# A minibinder and its mutants against a glutaredoxin family protein

The starting design is a 93-residue helical minibinder, modelled with its first and fourth helices lying against a glutaredoxin family protein from Propionibacteriaceae. All structures and outcomes here come from computation, not from experiment.

Target sequence: MPHPPDPRVEGHVVVLRRAGCHLCDDAEAVIAQLLADHPALIPGGPVRVDVDADPQLRSRWGDHVPVTFVDGVLIAYWHLDRDTLLRALTEGPRQVAVVP

Starting binder: SEAIRREIVRKARVMIEAMRRGGREDFAREVEEALRTARDNEERLRRVAKIALRWAEDLGDGDLYANVFYYLKSLRSDLFGKSEEDFEAFLRQ

The two are predicted to dock like this:
């Protein structure tokens, strides 16, 4: 079952993250590299959301950061692969099958 | 060391719950046994990681496998200060 969009998570590319999170830094680096290579695919860059600033986001997603949405569709958690992001942006996002 | 143990247990419970939701009590019990019987935190993490990766393989879910792999690699580096480059060797011990 797909996860519904969170009303606090608006934007074309949205990454939920936390301070001091090395995997979050890695995911943001992937997004930054893709933006540099294909600026028209992420106009204005990603929206970054601190999961700890909202108790509902922390409760729901705090154990899965970094969490990446494209057009409200959950495309990745923990590890964001460049090809996954590129396919989501060029072919349309696909919901991950299993979220632990 | 106790703080490290608590963090390993907390992360493992996320995996245990997912295994149970998917009807895989067998993997969940293996993780619980590993948490209970490991002699130290490196062994605890190693055993949890190997069980979780086998679970992902058994599901045939390559995205889950990659997510679990990179999550646990990062966790080991964070908890023990180890290079991520050593993770595959760590799993083989």
């Amino acid at each position: 079952m797909p996860h519904p969009p969170d009303p606090r998570v608006e934007g074309h590319v949205v990454v939920l993250r936390r301070a001091g999170c090395h995997l979050c830094d890695d995911a943001e680096a992937v997004i930054a590299q893709l933006l540099a290579d294909h600026p028209a695919l992420i106009p204005g860059g990603p929206v970054r959301v601190d999961v700890d600033a909202d108790p509902q986001l922390r409760s729901r997603w705090g154990d899965h950061v970094p969490v990446t949405f494209v057009d409200g569709v959950l495309i990745a958690y923990w590890h964001l692969d460049r090809d996954t992001l590129l396919r989501a942006l060029t072919e349309g996002p696909r919901q991950v099958a299993v979220v632990p | 060391s106790e703080a490290i143990r608590r963090e390993i247990v907390r992360k493992a419970r996320v995996m245990i719950e997912a295994m149970r939701r998917g009807g895989r009590e067998d993997f969940a019990r293996e993780v619980e046994e590993a948490l209970r019987t490991a002699r130290d935190n490196e062994e605890r993490l190693r055993r949890v990681a190997k069980i979780a990766l086998r679970w992902a393989e058994d599901l045939g879910d390559g995205d889950l496998y990659a997510n679990v792999f990179y999550y646990l690699k990062s966790l080991r580096s964070d908890l023990f200060g180890k290079s991520e480059e050593d993770f595959e060797a760590f799993l083989r011990q």

On helix 1, Arg10 forms a salt bridge with target Asp63, Val14 rests against target Asp63 and Pro100, and Met15 meets target Trp78. Ala18 also touches that proline, while Arg21 hydrogen-bonds to the backbone of target Val99. Along helix 4, Leu64 contacts target Val98 and Pro100, and Asn67, Tyr70, Tyr71 and Ser74 meet the target's Tyr77, His79, Trp78 and Leu23, respectively.

Every substitution is in the binder. Each mutant is built on and compared with the current lead, initially the starting design.

1. What happens with glutamate in place of Arg21, serine in place of Asp61 and proline in place of Gly62? The mutant is predicted to be strongly deleterious. It has no reliable pose, so its contacts cannot be read. Glutamate could not donate arginine's hydrogen bond to target Val99, and proline may strain helix 4, but both explanations are conjecture.

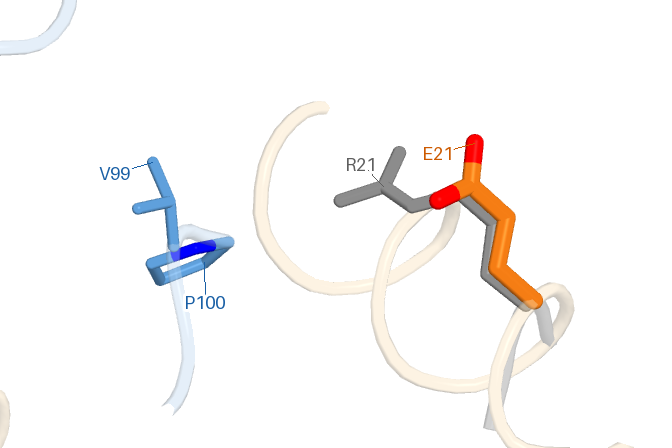
Glutamate in place of Arg21 near target Val99 and Pro100, with the old side chain gray, the new one orange and target residues blue. These views use one predicted model apiece and draw its polar contacts as dashes; the text counts only contacts that most of the models share.

2. How does the binder fare with isoleucine in place of Met15 and tyrosine in place of Ser74? This pair is predicted to be strongly beneficial and becomes the current lead. Tyr74 keeps serine's contact with target Leu23 and reaches far enough to hydrogen-bond with target Asp26. Ile15 only grazes target Trp78, where methionine packed. The new bond may help, though neither substitution is tested alone.

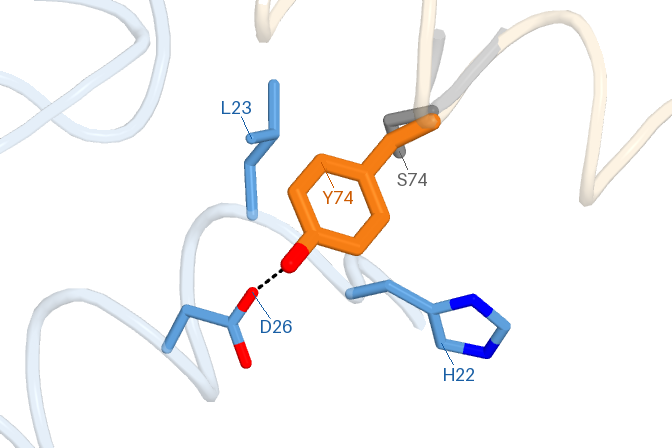
Tyrosine in place of Ser74, beside target His22, Leu23 and Asp26.

3. What about asparagine in place of Val14, alanine in place of Arg21, isoleucine in place of Asn67 and aspartate in place of Tyr70? Together they are predicted to be strongly deleterious, and no dependable pose emerges. In the current lead, Val14 sits against target Asp63, His64 and Trp78, and Tyr70 against target His79. Small polar replacements may suit that packing poorly.

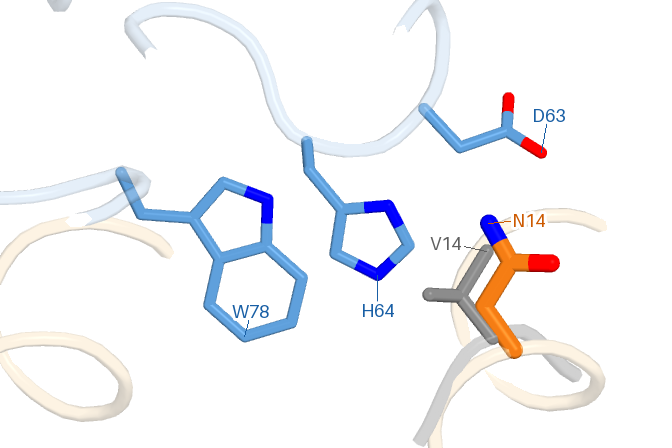
Asparagine in place of Val14, laid onto the current lead's pose, with target Asp63, His64 and Trp78.

4. What follows from methionine in place of Ala18, glutamine in place of the binder's Asp63 and leucine in place of Val68? The set is predicted to be strongly beneficial and is carried forward. Where alanine just brushed target Val98, Met18 reaches target Tyr77, Trp78 and Pro100. Leu68 settles against that same tryptophan, which valine hardly reached. Gln63 trades a salt bridge with target Arg94 for a hydrogen bond to the backbone of target Ile75. Fuller nonpolar coverage of the aromatic rings is a plausible reason for the gain.

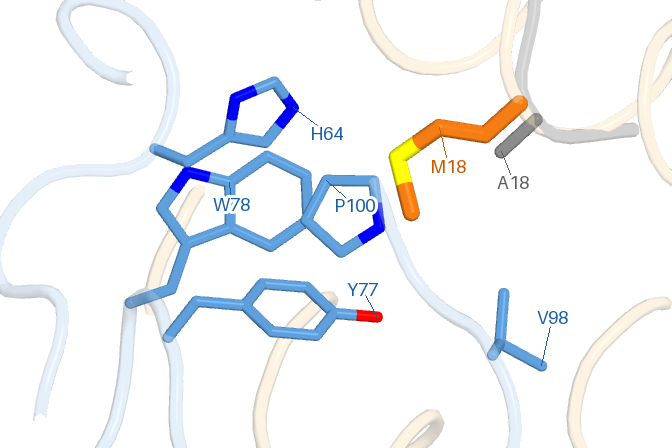
Methionine in place of Ala18, among target His64, Tyr77, Trp78, Val98 and Pro100.

5. What is the effect of glutamine in place of Gly22 and serine in place of Asp40? It is predicted to be neutral, so the current lead stays. Gln22 adds a contact with target Val98 that glycine lacked, while loop position 40 remains off the interface. Elsewhere, binder Asp78 loses its hydrogen bond to target His22.

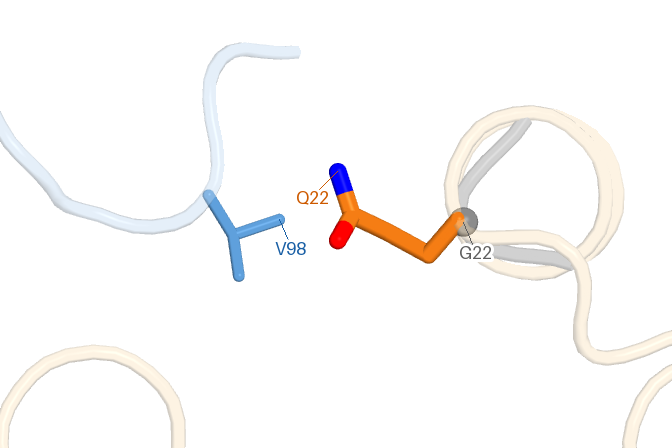
Glutamine in place of Gly22, next to target Val98.

6. How do valine in place of Ile15, phenylalanine in place of Tyr70 and glutamate in place of Tyr71 perform? This mutant is predicted to be neutral and is not kept. Position 15 still skims target Trp78, and Phe70 preserves the contact with target His79, suggesting that the hydroxyl is dispensable. Glu71 retains tyrosine's contact with target Trp78 and adds target Leu23, so a ring seems unnecessary there.

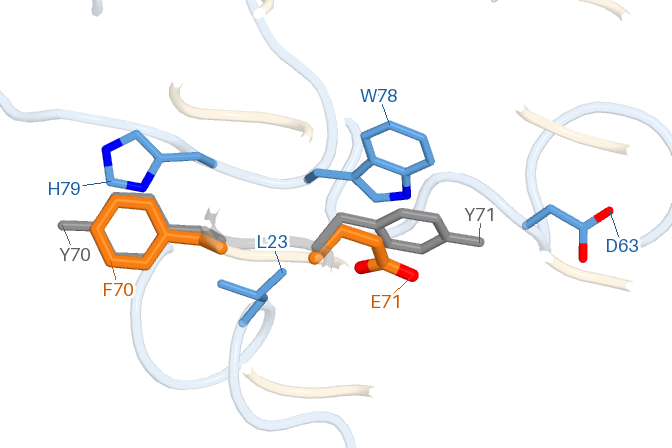
Glutamate in place of Tyr71 and phenylalanine in place of Tyr70, with target Leu23, Trp78 and His79.

7. What comes of methionine in place of Asp61, phenylalanine in place of Tyr71 and arginine in place of Tyr74? The combination is predicted to be strongly deleterious. The local contacts do not explain why: Met61 packs more fully on target Val98, Phe71 adds target Leu23, and Arg74 turns the hydrogen bond with target Asp26 into a salt bridge. The cost may lie at binder Asn67, which loses its packing against target Tyr77 and Trp78.

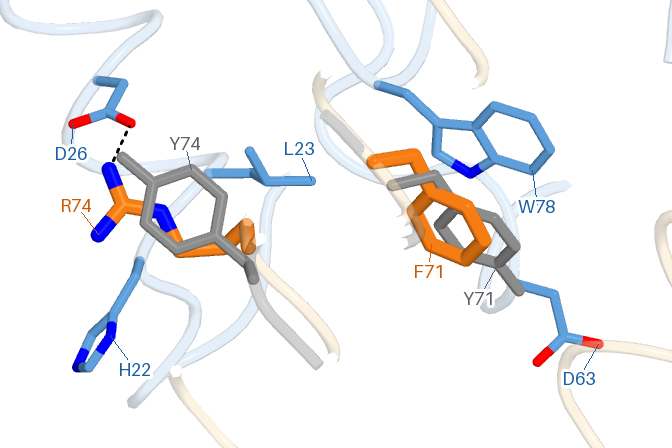
Arginine in place of Tyr74 and phenylalanine in place of Tyr71, with target His22, Leu23, Asp26 and Trp78.

8. What if the binder has phenylalanine in place of Met18, valine in place of Asp61, isoleucine in place of Leu68 and threonine in place of Tyr74? That is predicted to be deleterious. Phe18 adds target His64 and Val98 to methionine's contacts, and Val61 stays peripheral. However, Ile68 draws back from target Trp78, Thr74 lacks the bond to target Asp26, and binder Val14 and Trp55 lose target His64 and Val98, respectively. These losses may outweigh what the ring adds.

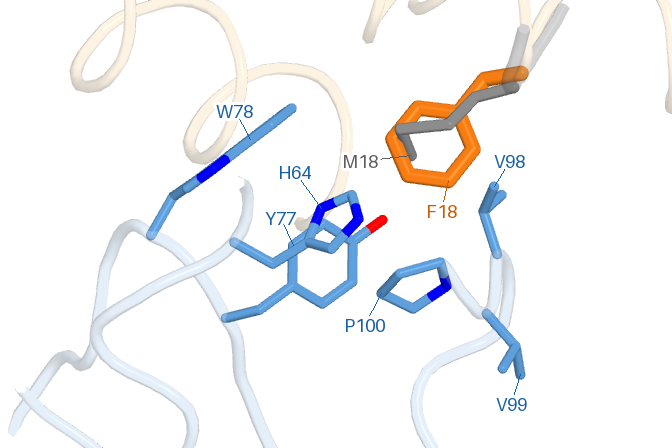
Phenylalanine in place of Met18, among target His64, Tyr77, Trp78, Val98 and Pro100.

9. How does the design respond to proline in place of Leu59, lysine in place of Asp61 and valine in place of Asp78? These are predicted to be strongly deleterious as a group. Positions 59 and 61 lose their light contacts around target Val98, Val78 cannot keep the hydrogen bond to target His22, and the whole pose shifts. Proline lacks a backbone amide hydrogen and may disturb helix 3.

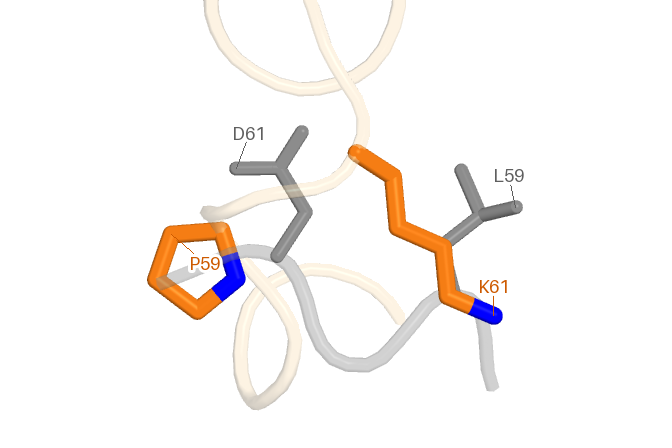
Lysine in place of Asp61 and proline in place of Leu59, with the old binder laid onto the new pose and no target residue near enough to draw.

10. What results from glutamate in place of Met18, glutamine in place of Arg21, glutamate in place of Gly22 and serine in place of Tyr74? The net effect is predicted to be neutral, leaving the current lead unchanged. Glu18 gives up packing on target Trp78 but hydrogen-bonds to target His64 and Tyr77, and Glu22 reaches target Val98. Gln21 removes a positive charge near target Arg60, along with a bond to the backbone of target Pro100. Ser74 keeps only target Leu23. Gains and losses may cancel.

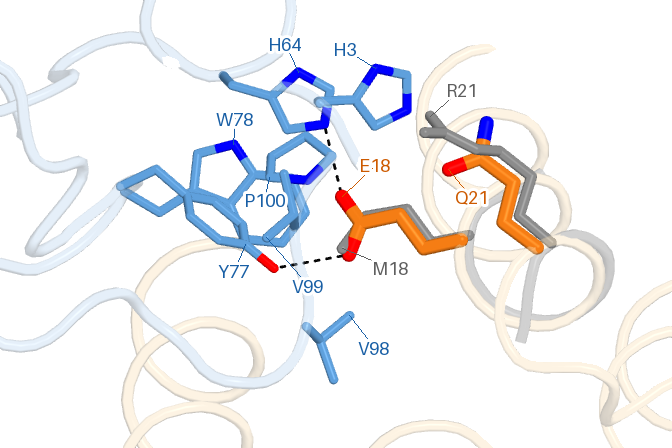
Glutamate in place of Met18 and glutamine in place of Arg21, with target His64, Tyr77, Val99 and Pro100.

11. What do leucine in place of Arg21, leucine in place of Gln63 and isoleucine in place of Leu68 do? They are predicted to be neutral and are set aside. Leu21 and Leu63 forfeit hydrogen bonds to the backbones of target Pro100 and Ile75, and Ile68 scarcely meets target Trp78. Relief of repulsion near target Arg60 may compensate, or those contacts may contribute little.

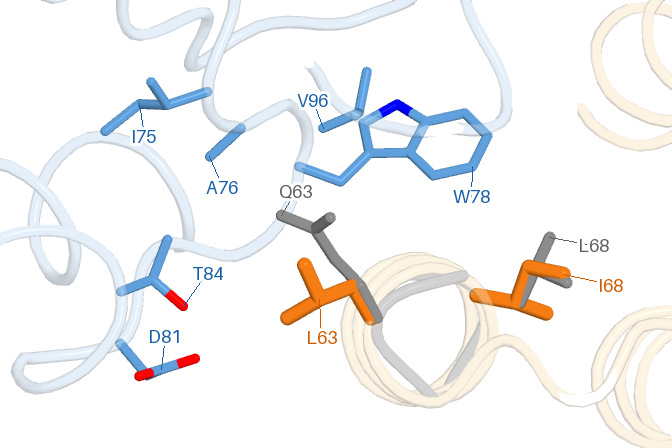
Leucine in place of Gln63 and isoleucine in place of Leu68, with target Ile75, Trp78, Asp81 and Thr84.

12. And glutamine in place of Gly22, serine in place of Asp40, leucine in place of Tyr71 and serine in place of Tyr74? This mutant is predicted to be beneficial and takes over as the current lead. Gln22 gains target Val98, Leu71 inherits the contact with target Trp78, and Ser74 keeps target Leu23 while releasing target His22 and Asp26. The first two substitutions are neutral in mutant 5, which points to the latter pair or the combination, though the contacts offer no clear reason. Tyr74 is evidently not required here.

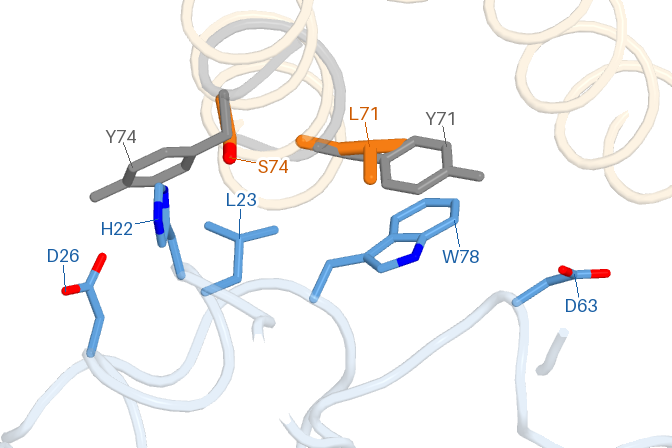
Serine in place of Tyr74 and leucine in place of Tyr71, with target His22, Leu23, Asp26 and Trp78.

13. What happens with lysine in place of Arg10, leucine in place of Ala66, methionine in place of Asn67 and isoleucine in place of Leu68? The result is predicted to be neutral, and none is retained. Lys10 loses the salt bridge with target Asp63, while position 66 still only brushes target His79. Met67 exchanges a hydrogen bond to the backbone of target Tyr77 for added packing on target Ala76, perhaps offsetting the losses. Ile68 here stays against target Trp78.

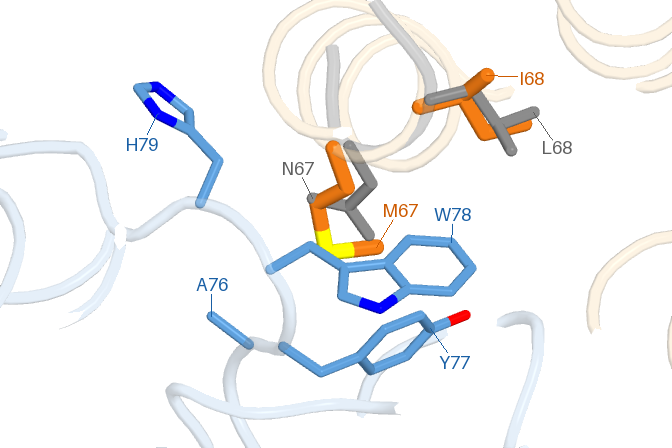
Methionine in place of Asn67 and isoleucine in place of Leu68, along target Ala76, Tyr77, Trp78 and His79.

14. How about histidine in place of Arg10, tryptophan in place of Arg21, glutamine in place of Ala66 and valine in place of Tyr70? This set is also predicted to be neutral, and the current lead stands. His10 holds target Asp63 by a hydrogen bond instead of a salt bridge, Trp21 leaves the interface, and Gln66 remains marginal. Val70 keeps target His79 and adds target Leu23, suggesting that a smaller side chain can serve.

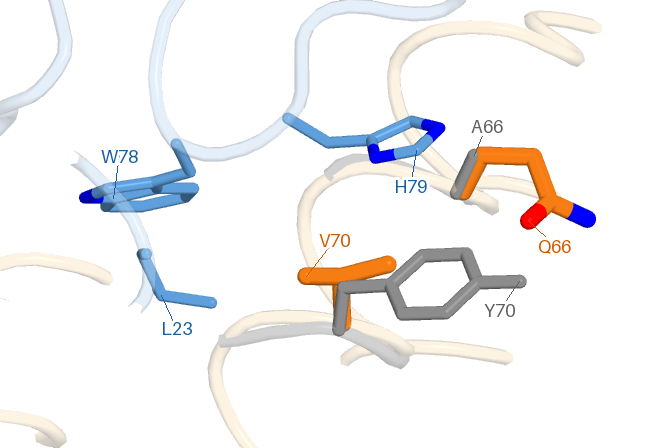
Valine in place of Tyr70 and glutamine in place of Ala66, with target Leu23, Trp78 and His79.

15. What is the effect of lysine in place of Arg10, alanine in place of Leu68 and valine in place of Tyr70? It is predicted to be strongly deleterious. Ala68 no longer reaches target Trp78, and binder Met18 loses that ring too. Lys10 again drops the salt bridge, while Val70 keeps target His79. Since those two each appear in a neutral mutant, shortening position 68 is the likeliest cause, although it is not isolated.

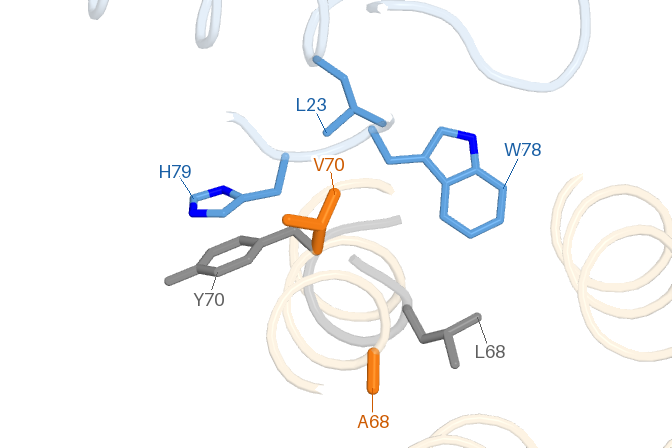
Valine in place of Tyr70 and alanine in place of Leu68, with target Leu23, Trp78 and His79.

16. How does the binder fare with glutamate in place of Arg21, methionine in place of Leu64, aspartate in place of Asn67 and tyrosine in place of Leu68? The mutant is predicted to be strongly deleterious and cannot be placed on the target with confidence. In the current lead, Leu64 lies on target Val98, Asn67 on target Tyr77 and Trp78, and Leu68 on that tryptophan. A charge at 67 or a bulky ring at 68 may fit this patch badly.

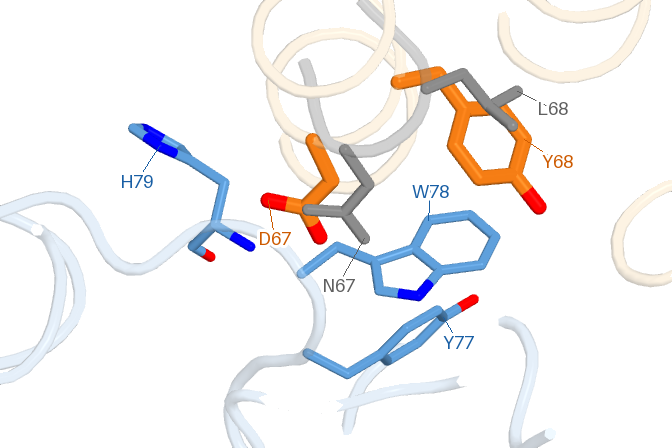
Aspartate in place of Asn67 and tyrosine in place of Leu68, with target Tyr77, Trp78 and His79.

17. What comes of leucine in place of Asn67 and serine in place of Tyr70? The pair is predicted to be neutral and is not adopted. Leu67 loses the backbone hydrogen bond and the contact with target Trp78, but lies against target Tyr77 and His79. Ser70 still touches that histidine and adds a hydrogen bond to it, which may make up for its smaller size.

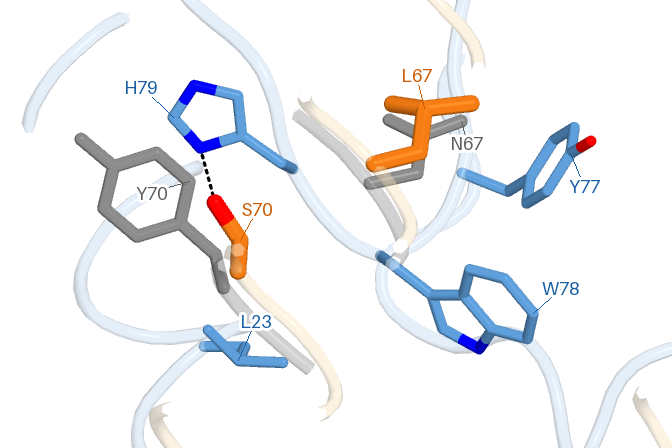
Leucine in place of Asn67 and serine in place of Tyr70, with target Leu23, Tyr77, Trp78 and His79.

The best design overall is mutant 12, which has a confidently modelled interface and is predicted to be far better than the start. It carries Ile15, Met18, Gln22, Ser40, Gln63, Leu68 and Leu71, with position 74 back at serine.

Final binder: SEAIRREIVRKARVIIEMMRRQGREDFAREVEEALRTARSNEERLRRVAKIALRWAEDLGDGQLYANLFYLLKSLRSDLFGKSEEDFEAFLRQ

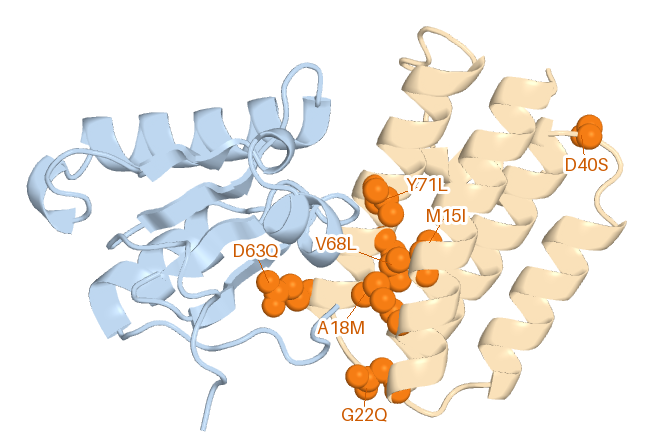
The whole final complex, with the target pale blue, the binder pale orange and side chains that differ from the start as orange spheres.

The predictions favor a binder that covers the target's Tyr77 and Trp78 and the nearby Val98 and Pro100. Met18 and Leu68 are central to that coverage, supported by Trp55, Leu64 and Leu71. Position 68 appears to need a medium-sized aliphatic side chain, with isoleucine sometimes tolerated. Position 18 seems to suit one long enough to reach the rings, whether to pack or to hydrogen-bond.

Around this core, binder Arg10 and Val14 meet target Asp63, binder Gln63 and Asn67 hydrogen-bond to the target's strand backbone, and binder Asp78 bonds to target His22. Each of those polar bonds is lost in some neutral mutant, so none looks essential alone. Position 70 accepts varied side chains that keep contact with target His79, and serine suffices at 74.

The predictions disfavor combinations containing alanine or tyrosine at binder position 68, proline at 59 or 62, aspartate at 67 or 70, asparagine at 14, glutamate at 21 or arginine at 74. Each is tested only alongside other substitutions, so these are cautions about likely causes.